Q: The target is a lipid/polyisoprenoid-binding YceI-like domain-containing protein from Actinomycetes.

Target sequence: MSAVGGGDLGGQQIGCGVYTIDPERSTISFQTRAMFGLMGVRGTFGVGGGKITVADPVEESTAEATVSAEAFSSGNAKRDEHVRSGDYLDAKNHPHFSFVGESFEWSGDHGTLRGQLTVKEVKQPVTLDVTTVSGDEQNLTARATTTIDRFDFGVKTAPGMTGRKLNIVLDIVASR

Starting nanobody, numbered sequentially: EVQLVESGGGLVQAGGSLRLSCVASGITVSTAALAWYRQPPGNERDWVATIFGGRIAYADSVKGRFTVSRDNAKNTLYLQMNSLEPEDTATYYCWDYKNYIWGQGTLVTVSS

In silico complex, binder last:
């Protein structure tokens, strides 16, 4: 009988509680430019897992997640192997990045989730623009975007040849 | 088939100089996107320098000491290394971005 939950997220009745991120149905896509801006590169990172907490008031909502560096894919097997190597991500020793949300703002049909992203032991503030949220009392989907500058995380290899700023789209599926 | 062959490594005393060569076949050095990397003993491969067109970039650890250049007639990429230090000891590789091809490497040993 209760339709009251974690607030009105995008006009949806989404129940308060903790939703588990589904790594298999969630995607993290990126786009960047390589070769001094002459070549576009697109691909994905893996979703390692996490949770989304929907709260009332909705601004107390948050998320935390891991990102699989080992699942990096750009459509070129040799590039993928190189990016996973110690030259870049060092996925053998740092198989996951982590995100921990700190604050959330919601403006009726979009929101901002601020938090900390850790890449290879370097922690930096990031802002996720939450552009779409839908779901019901048990299911949640969300789209968010951000731009990541790899130099902020000390990944400075081959400037100009490998993309510096990555445009990220997150399509997250979670359930409880 | 693209091939890259490094040469010019050897033993040199600290403060000395050495020039490495990377002779290319199957690509044109003047238009290729190329880099120098090095692998110190027991460590991962480190980026040293990149050249593409008129753009050159260096790792902070080698700026002012190392210079990249090309000889288009010989289809050869060079790395001029000056003021060498023991921490410059490594196997040096040239690398072609487009084809993801490494050379076999040339060893540089810098002694005190």
């Amino acid at each position: 009988m209760s339709a009251v939950g974690g607030g009105d997220l995008g006009g949806q009745q989404i129940g308060c509680g903790v939703y588990t991120i589904d790594p298999e149905r969630s995607t993290i896509s990126f786009q960047t430019r390589a070769m001094f801006g002459l070549m576009g590169v697109r691909g994905t990172f893996g979703v390692g897992g996490g949770k989304i907490t929907v709260a009332d008031p909705v601004e107390e909502s948050t998320a935390e997640a891991t990102v699989s560096a080992e699942a990096f894919s750009s459509g070129n097997a040799k590039r993928d192997e190189h990016v996973r190597s110690g030259d870049y991500l060092d996925a053998k020793n740092h198989p996951h990045f982590s995100f921990v949300g700190e604050s959330f703002e919601w403006s009726g049909d979009h929101g901002t989730l601020r938090g900390q992203l850790t890449v290879k032991e370097v922690k930096q503030p990031v802002t996720l623009d939450v552009t779409t949220v839908s779901g019901d009392e048990q299911n949640l989907t969300a789209r968010a975007t951000t731009t990541i500058d790899r130099f902020d995380f000390g990944v400075k290899t081959a400037p100009g040849m490998t993309g510096r700023k990555l445009n990220i789209v997150l399509d997250i599926v979670a359930s409880r | 088939e693209v091939q890259l062959v490094e040469s010019g490594g050897g033993l040199v005393q600290a403060g000395g100089s050495l020039r490495l060569s990377c002779v290319a076949s199957g690509i044109t050095v003047s238009t290729a996107a190329l880099a120098w990397y090095r692998q110190p003993p027991g460590n991962e491969r480190d980026w040293v320098a990149t050249i593409f067109g008129g753009r050159i970039a260096y790792a902070d650890s080698v700026k002012g000491r190392f210079t990249v250049s090309r000889d288009n007639a010989k289809n050869t990429l060079y790395l001029q290394m000056n003021s060498l230090e023991p921490e410059d000891t490594a196997t040096y590789y040239c690398w072609d971005y487009k084809n993801y091809i490494w050379g076999q490497g040339t060893l540089v040993t810098v002694s005190s």

A: Every structure and binding outcome here is a computed prediction, not a measurement.

Q: What does R55V+W95Y+Y100D do to the nanobody?

A: Binder R55 starts against target F36, W95 against target H82, and Y100 against the target's helical K78, R79 and H82. The variant is predicted to bind far more weakly, with no reliable pose. Lost aromatic packing on the helix may contribute, but no single change can be blamed.

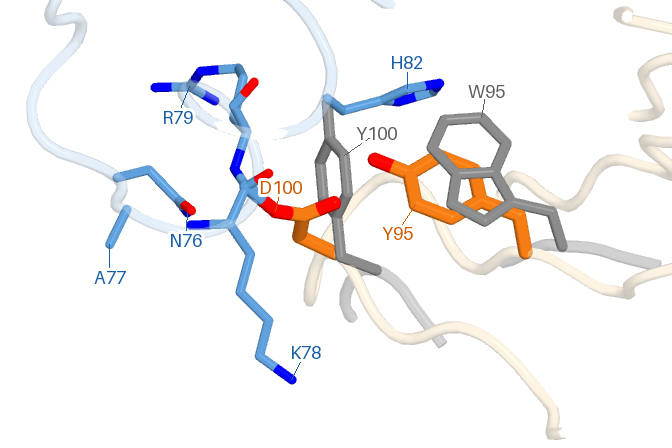
Y100D and W95Y near target K78, R79 and H82, with old side chains gray, new ones orange and target residues blue. In every panel, a dashed line is a polar contact in that particular model; the text counts only contacts that most of the models share.

Q: What about R55F+N99V+Y100F?

A: This alters the same contacts at 55 and 100, plus CDR3's N99, which grazes target K78. It is predicted to diminish binding. Keeping a ring at 100 is not enough in this combination, and the pose is too uncertain to show why.

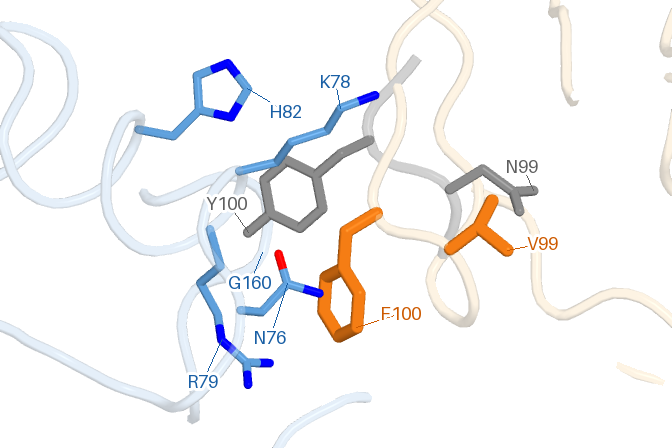
Y100F and N99V beside target K78, R79 and H82.

Q: And Y100E alone?

A: Glutamate replaces the tyrosine lying on target K78, R79 and H82. Weaker binding is predicted, without a dependable pose. An acid might seem suited to these basic neighbours, but a broad ring along their side chains probably serves better.

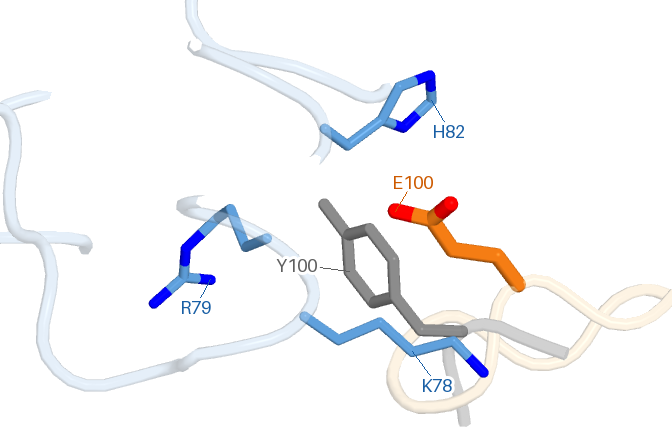
Y100E facing target K78, R79 and H82.

Q: How does G53L fare?

A: This CDR2 glycine has no stable contact with the target. Leucine is predicted to boost binding greatly, and the variant becomes the baseline. L53 only brushes target L38, but the interface shifts: binder A33 and T50 gain target M35, and W47 trades target T157 for M161. Leucine may help by restricting a flexible loop, since its own contact seems too small to explain the gain.

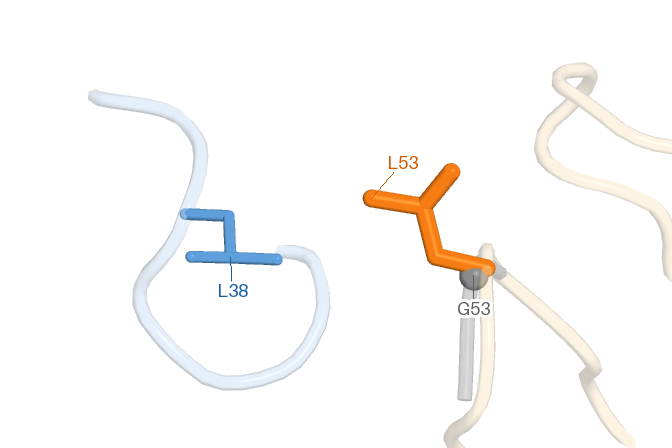
G53L near target L38, with the old binder laid onto the new pose.

Q: What happens on adding T50D?

A: In CDR2, T50 rests against target M35, F36 and M161. The variant is predicted to bind more weakly, so the baseline stands. Aspartate keeps only M161 of those partners, plausibly because a charge without hydrogen bonds suits this greasy patch poorly.

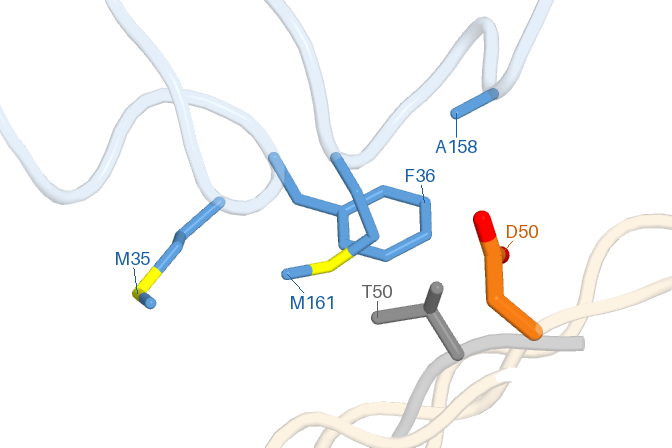
T50D among target M35, F36 and M161.

Q: And S30E+T50D+Y97N?

A: Besides that threonine, this replaces CDR1's S30, which has no lasting target contact, and CDR3's Y97, which lies on target M35 and M39. The combination is predicted to bind more tightly and is carried forward with G53L.

D50 now hydrogen-bonds to the backbone of target G160 and M161 and touches F36 and A158, while binder N97 meets target M161. Backbone NH groups are good partners for a carboxylate. A smaller residue at 97 may let this target loop settle against D50, though S30E's part is not isolated.

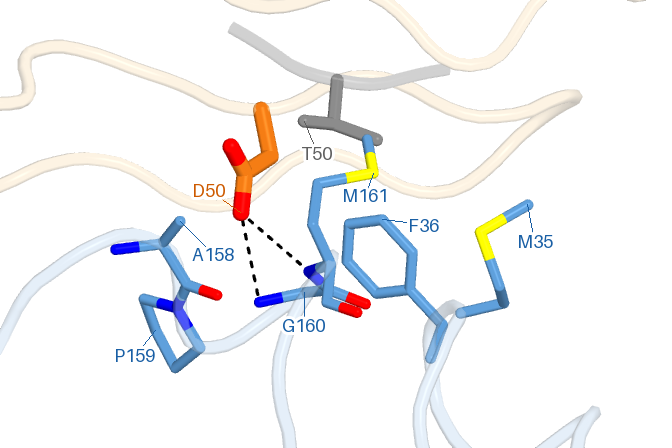
T50D beside target F36, A158, G160 and M161.

Q: What comes of F52L+A57L+K98I?

A: In CDR2, F52 touches target M35, F36 and L38, and A57 touches F36; CDR3's K98 has no regular partner. Together the changes are predicted to boost binding, and all three join the baseline. L52 keeps target M35 and F36, L57 spans target F36 and P159, and I98 reaches target M35. Wider hydrophobic coverage is a likely reason, with the credit undivided.

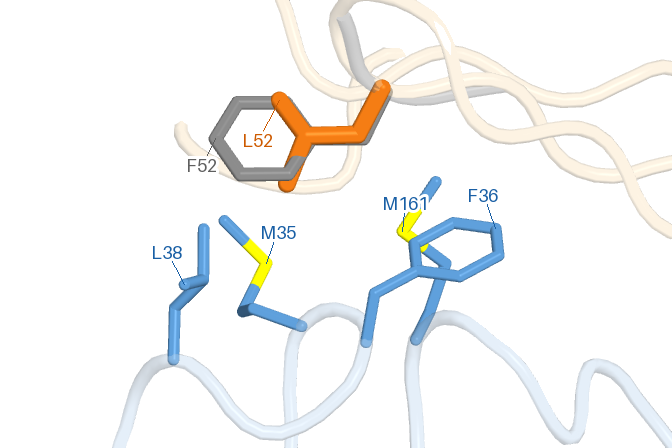
F52L against target M35, F36 and L38.

Q: What does N97K do?

A: Binder N97 sits against target M161. With lysine, the nanobody is predicted to bind much more weakly and cannot be placed with confidence. A long, charged side chain probably fits badly beside the target's methionines.

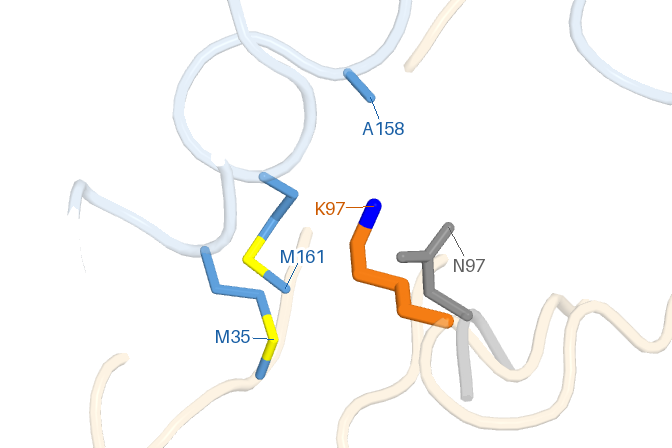
N97K near target M35, A158 and M161.

Q: How about A33S+L34I+L57I?

A: In CDR1, A33 contacts target M35 and M161, and L34 skims M161; binder L57 covers target F36 and P159. The set is predicted to diminish binding sharply. S33 and I57 make only glancing contacts, I34 makes no stable one, and D50 loses its hydrogen bond to target G160. Looser central packing apparently outweighs a new hydrogen bond from Y100 to target R79.

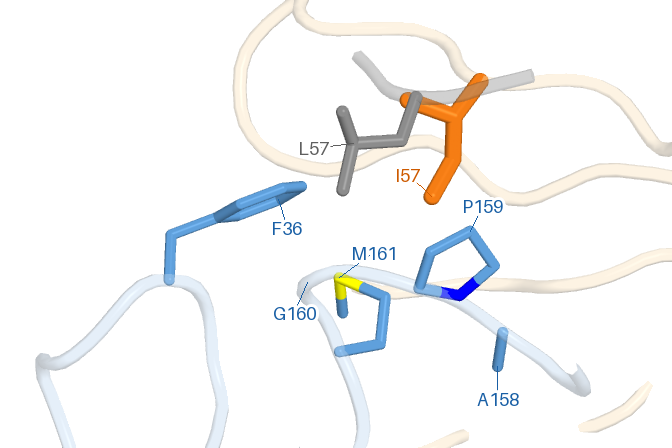
L57I beside target F36, P159 and M161.

Q: What if D50T restores the threonine?

A: Binder D50 holds the backbone of target G160 and M161. Reverting it is predicted to weaken binding greatly, leaving no trustworthy pose. Threonine is favoured in the earlier setting, so aspartate seems valuable only when its surroundings allow those hydrogen bonds.

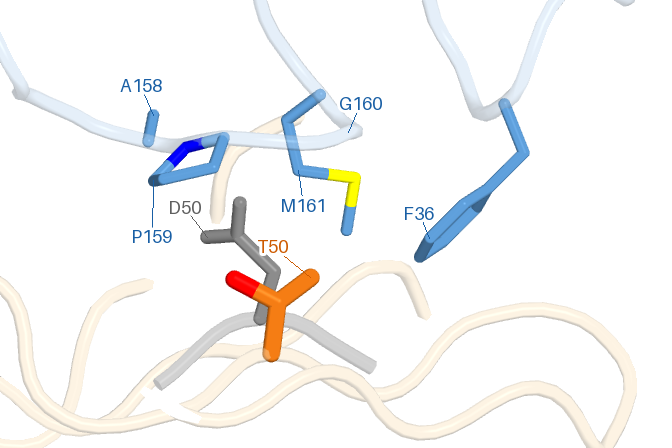
D50T near target F36, G160 and M161.

Q: And I51L+L57R+Y100L?

A: Binder I51 lightly touches target F36 and M161, L57 rests on target F36 and P159, and Y100 now lies along target N76, K78 and R79. This variant is predicted to bind far more weakly, with its placement unresolved. Either the charge at 57 or the missing ring at 100 could contribute.

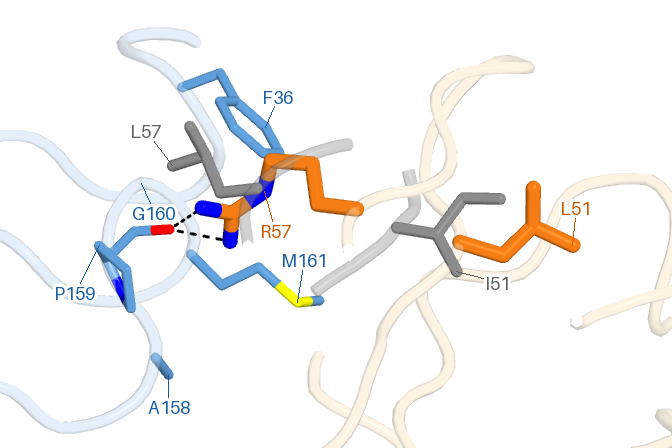
L57R and I51L near target F36, P159 and M161.

Q: What is the effect of L52F+R55I+L57F?

A: All three CDR2 residues touch target F36, and R55 also hydrogen-bonds to its backbone. The changes are predicted to diminish binding. F52 adds target L38 and F57 adds target G160, but I55 lacks the hydrogen bond, and D50 loses packing against F36 and G160. Those losses may cost more than the rings supply.

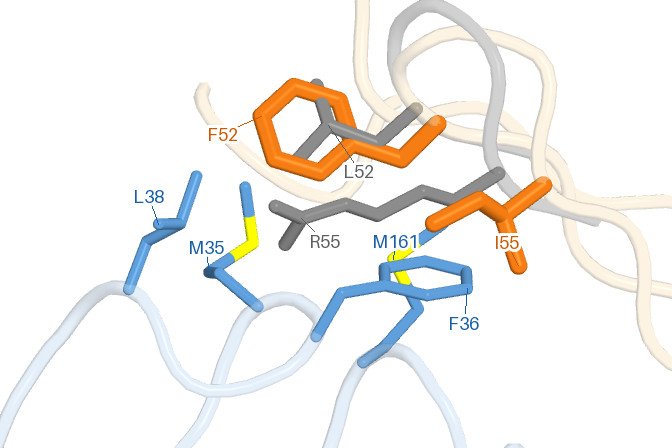
L52F and R55I beside target M35, F36 and L38.

Q: Suppose N97Y brings back the tyrosine?

A: It replaces the binder's small amide against target M161. The variant is predicted to bind much more weakly. Y97 touches more of the target, namely M35, A158 and M161, yet D50 loses its hydrogen bond to target G160. This supports the idea that bulk at 97 disturbs the aspartate's fit, as with the lone T50D change.

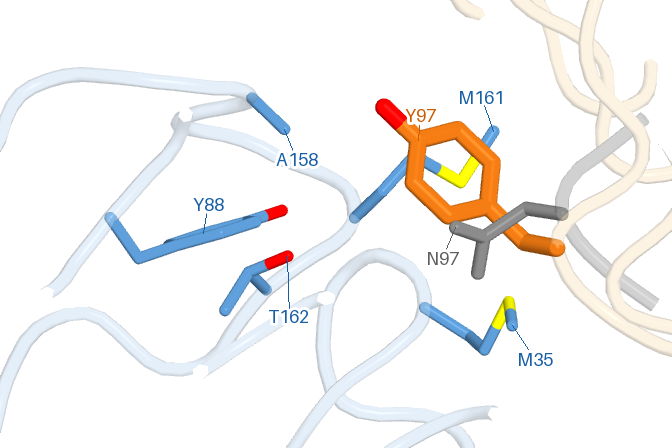
N97Y among target M35, A158 and M161.

Q: Where does L52E+I56T+W95V lead?

A: Binder L52 covers target M35 and F36, I56 grazes F36, and W95 leans on target H82. A large drop in binding is predicted, and no clear pose emerges. An acid on the hydrophobic patch and the loss of tryptophan's broad face are both plausible causes.

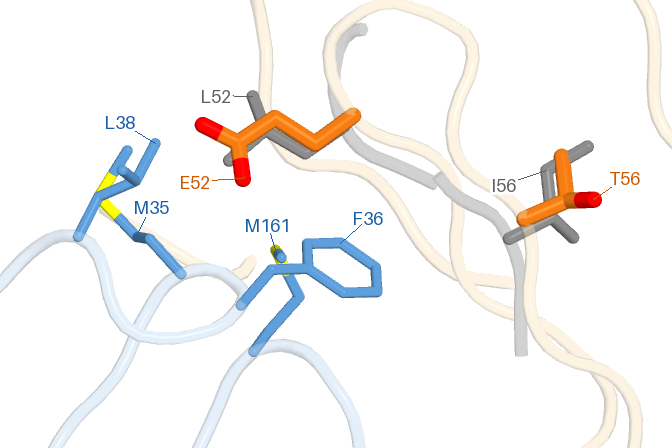
L52E and I56T near target M35, F36 and L38.

Q: What about L34A+L57F+W95S?

A: Binder L34 just reaches target M161, L57 meets target F36 and P159, and W95 meets target H82. These changes are predicted to diminish binding greatly, with no credible pose to interpret. Shrinking L34, which normally points into the nanobody core, or W95 could remove support for the binding surface.

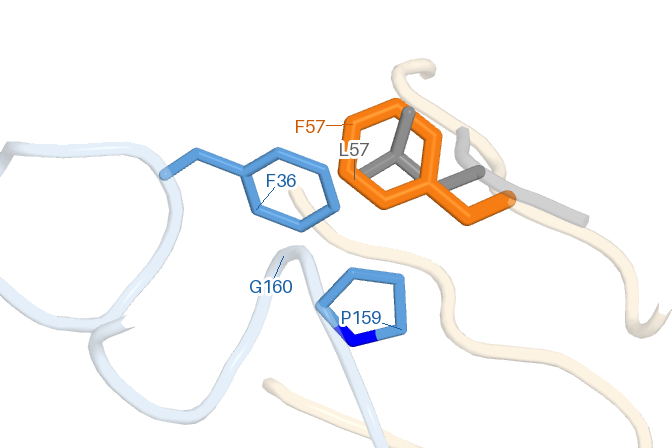
L57F beside target F36, P159 and G160.

Q: And L52F by itself?

A: The binder's leucine lies on target M35 and F36. Predicted binding is about the same, and the baseline keeps L52. Phenylalanine retains both partners and adds target L38, so either hydrophobic residue seems adequate. That points to R55I, L57F or the combination as the trouble in L52F+R55I+L57F.

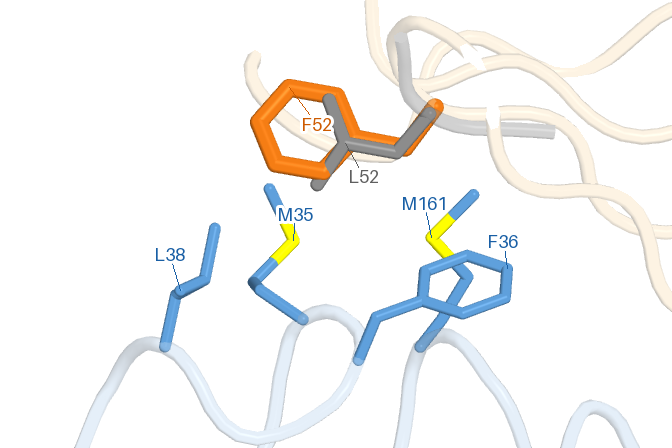
L52F against target M35, F36 and L38.

Q: How does L57D turn out?

A: Binder L57 bridges target F36 and P159. With aspartate, the nanobody is predicted to bind far more weakly. D57 loses P159 and hydrogen-bonds to the backbone of target G160, while D50 loses its own bond there. The two acids may compete for one site, at the expense of hydrophobic packing.

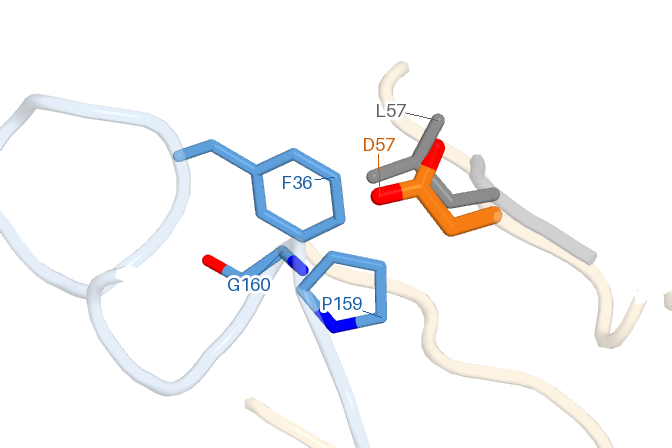
L57D near target F36, P159 and G160.

Q: What does A33R do?

A: Binder A33 is tucked against target M35 and M161. Arginine is predicted to diminish binding severely, and the pose becomes uncertain. There is probably no room for a long, charged side chain there.

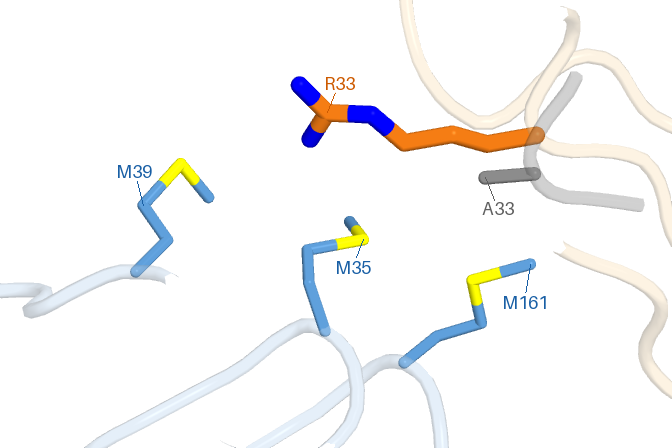
A33R near target M35, M39 and M161.

Q: Which design is best overall?

A: It carries S30E+T50D+F52L+G53L+A57L+Y97N+K98I. It is predicted to bind far more tightly than the starting nanobody, with a confidently modelled interface.

Its sequence: EVQLVESGGGLVQAGGSLRLSCVASGITVETAALAWYRQPPGNERDWVADILLGRILYADSVKGRFTVSRDNAKNTLYLQMNSLEPEDTATYYCWDNINYIWGQGTLVTVSS

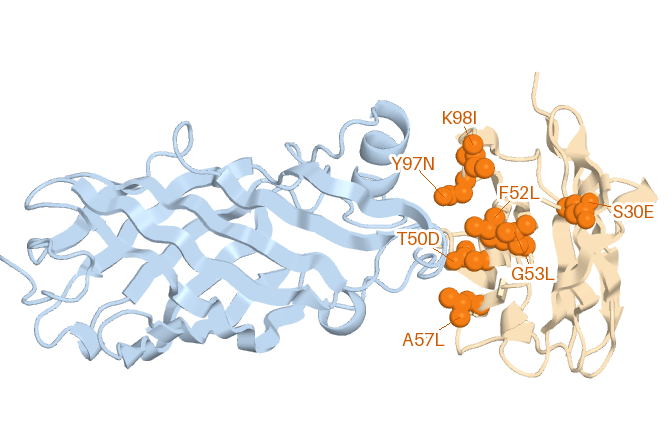
The final complex, with the target pale blue, the binder pale orange and side chains that differ from the start as orange spheres.

Q: What does this target want from a binder?

A: The predictions favour hydrophobic cover over target M35, F36, P159 and M161. On the binder, that means a small alanine at 33, leucine or phenylalanine at 52, and leucine at 57, perhaps helped by isoleucine at 98. Leucine at 53 is strongly favoured despite little direct contact.

Within that patch, they favour aspartate at 50 bonding to the backbone of target G160 and M161, paired with a compact asparagine at 97. Around it, the best design keeps R55 on the backbone of target F36, and aromatic W95 and Y100 on the target helix, although R55 and W95 are never changed alone. Framework Y37, R45, W47 and W102 add modelled contacts whose importance is untested.

The predictions argue against arginine at 33, lysine at 97, acids at 57 or 100, and tyrosine at 97 alongside D50. Extra contacts do not appear to pay when they cost D50 a backbone hydrogen bond.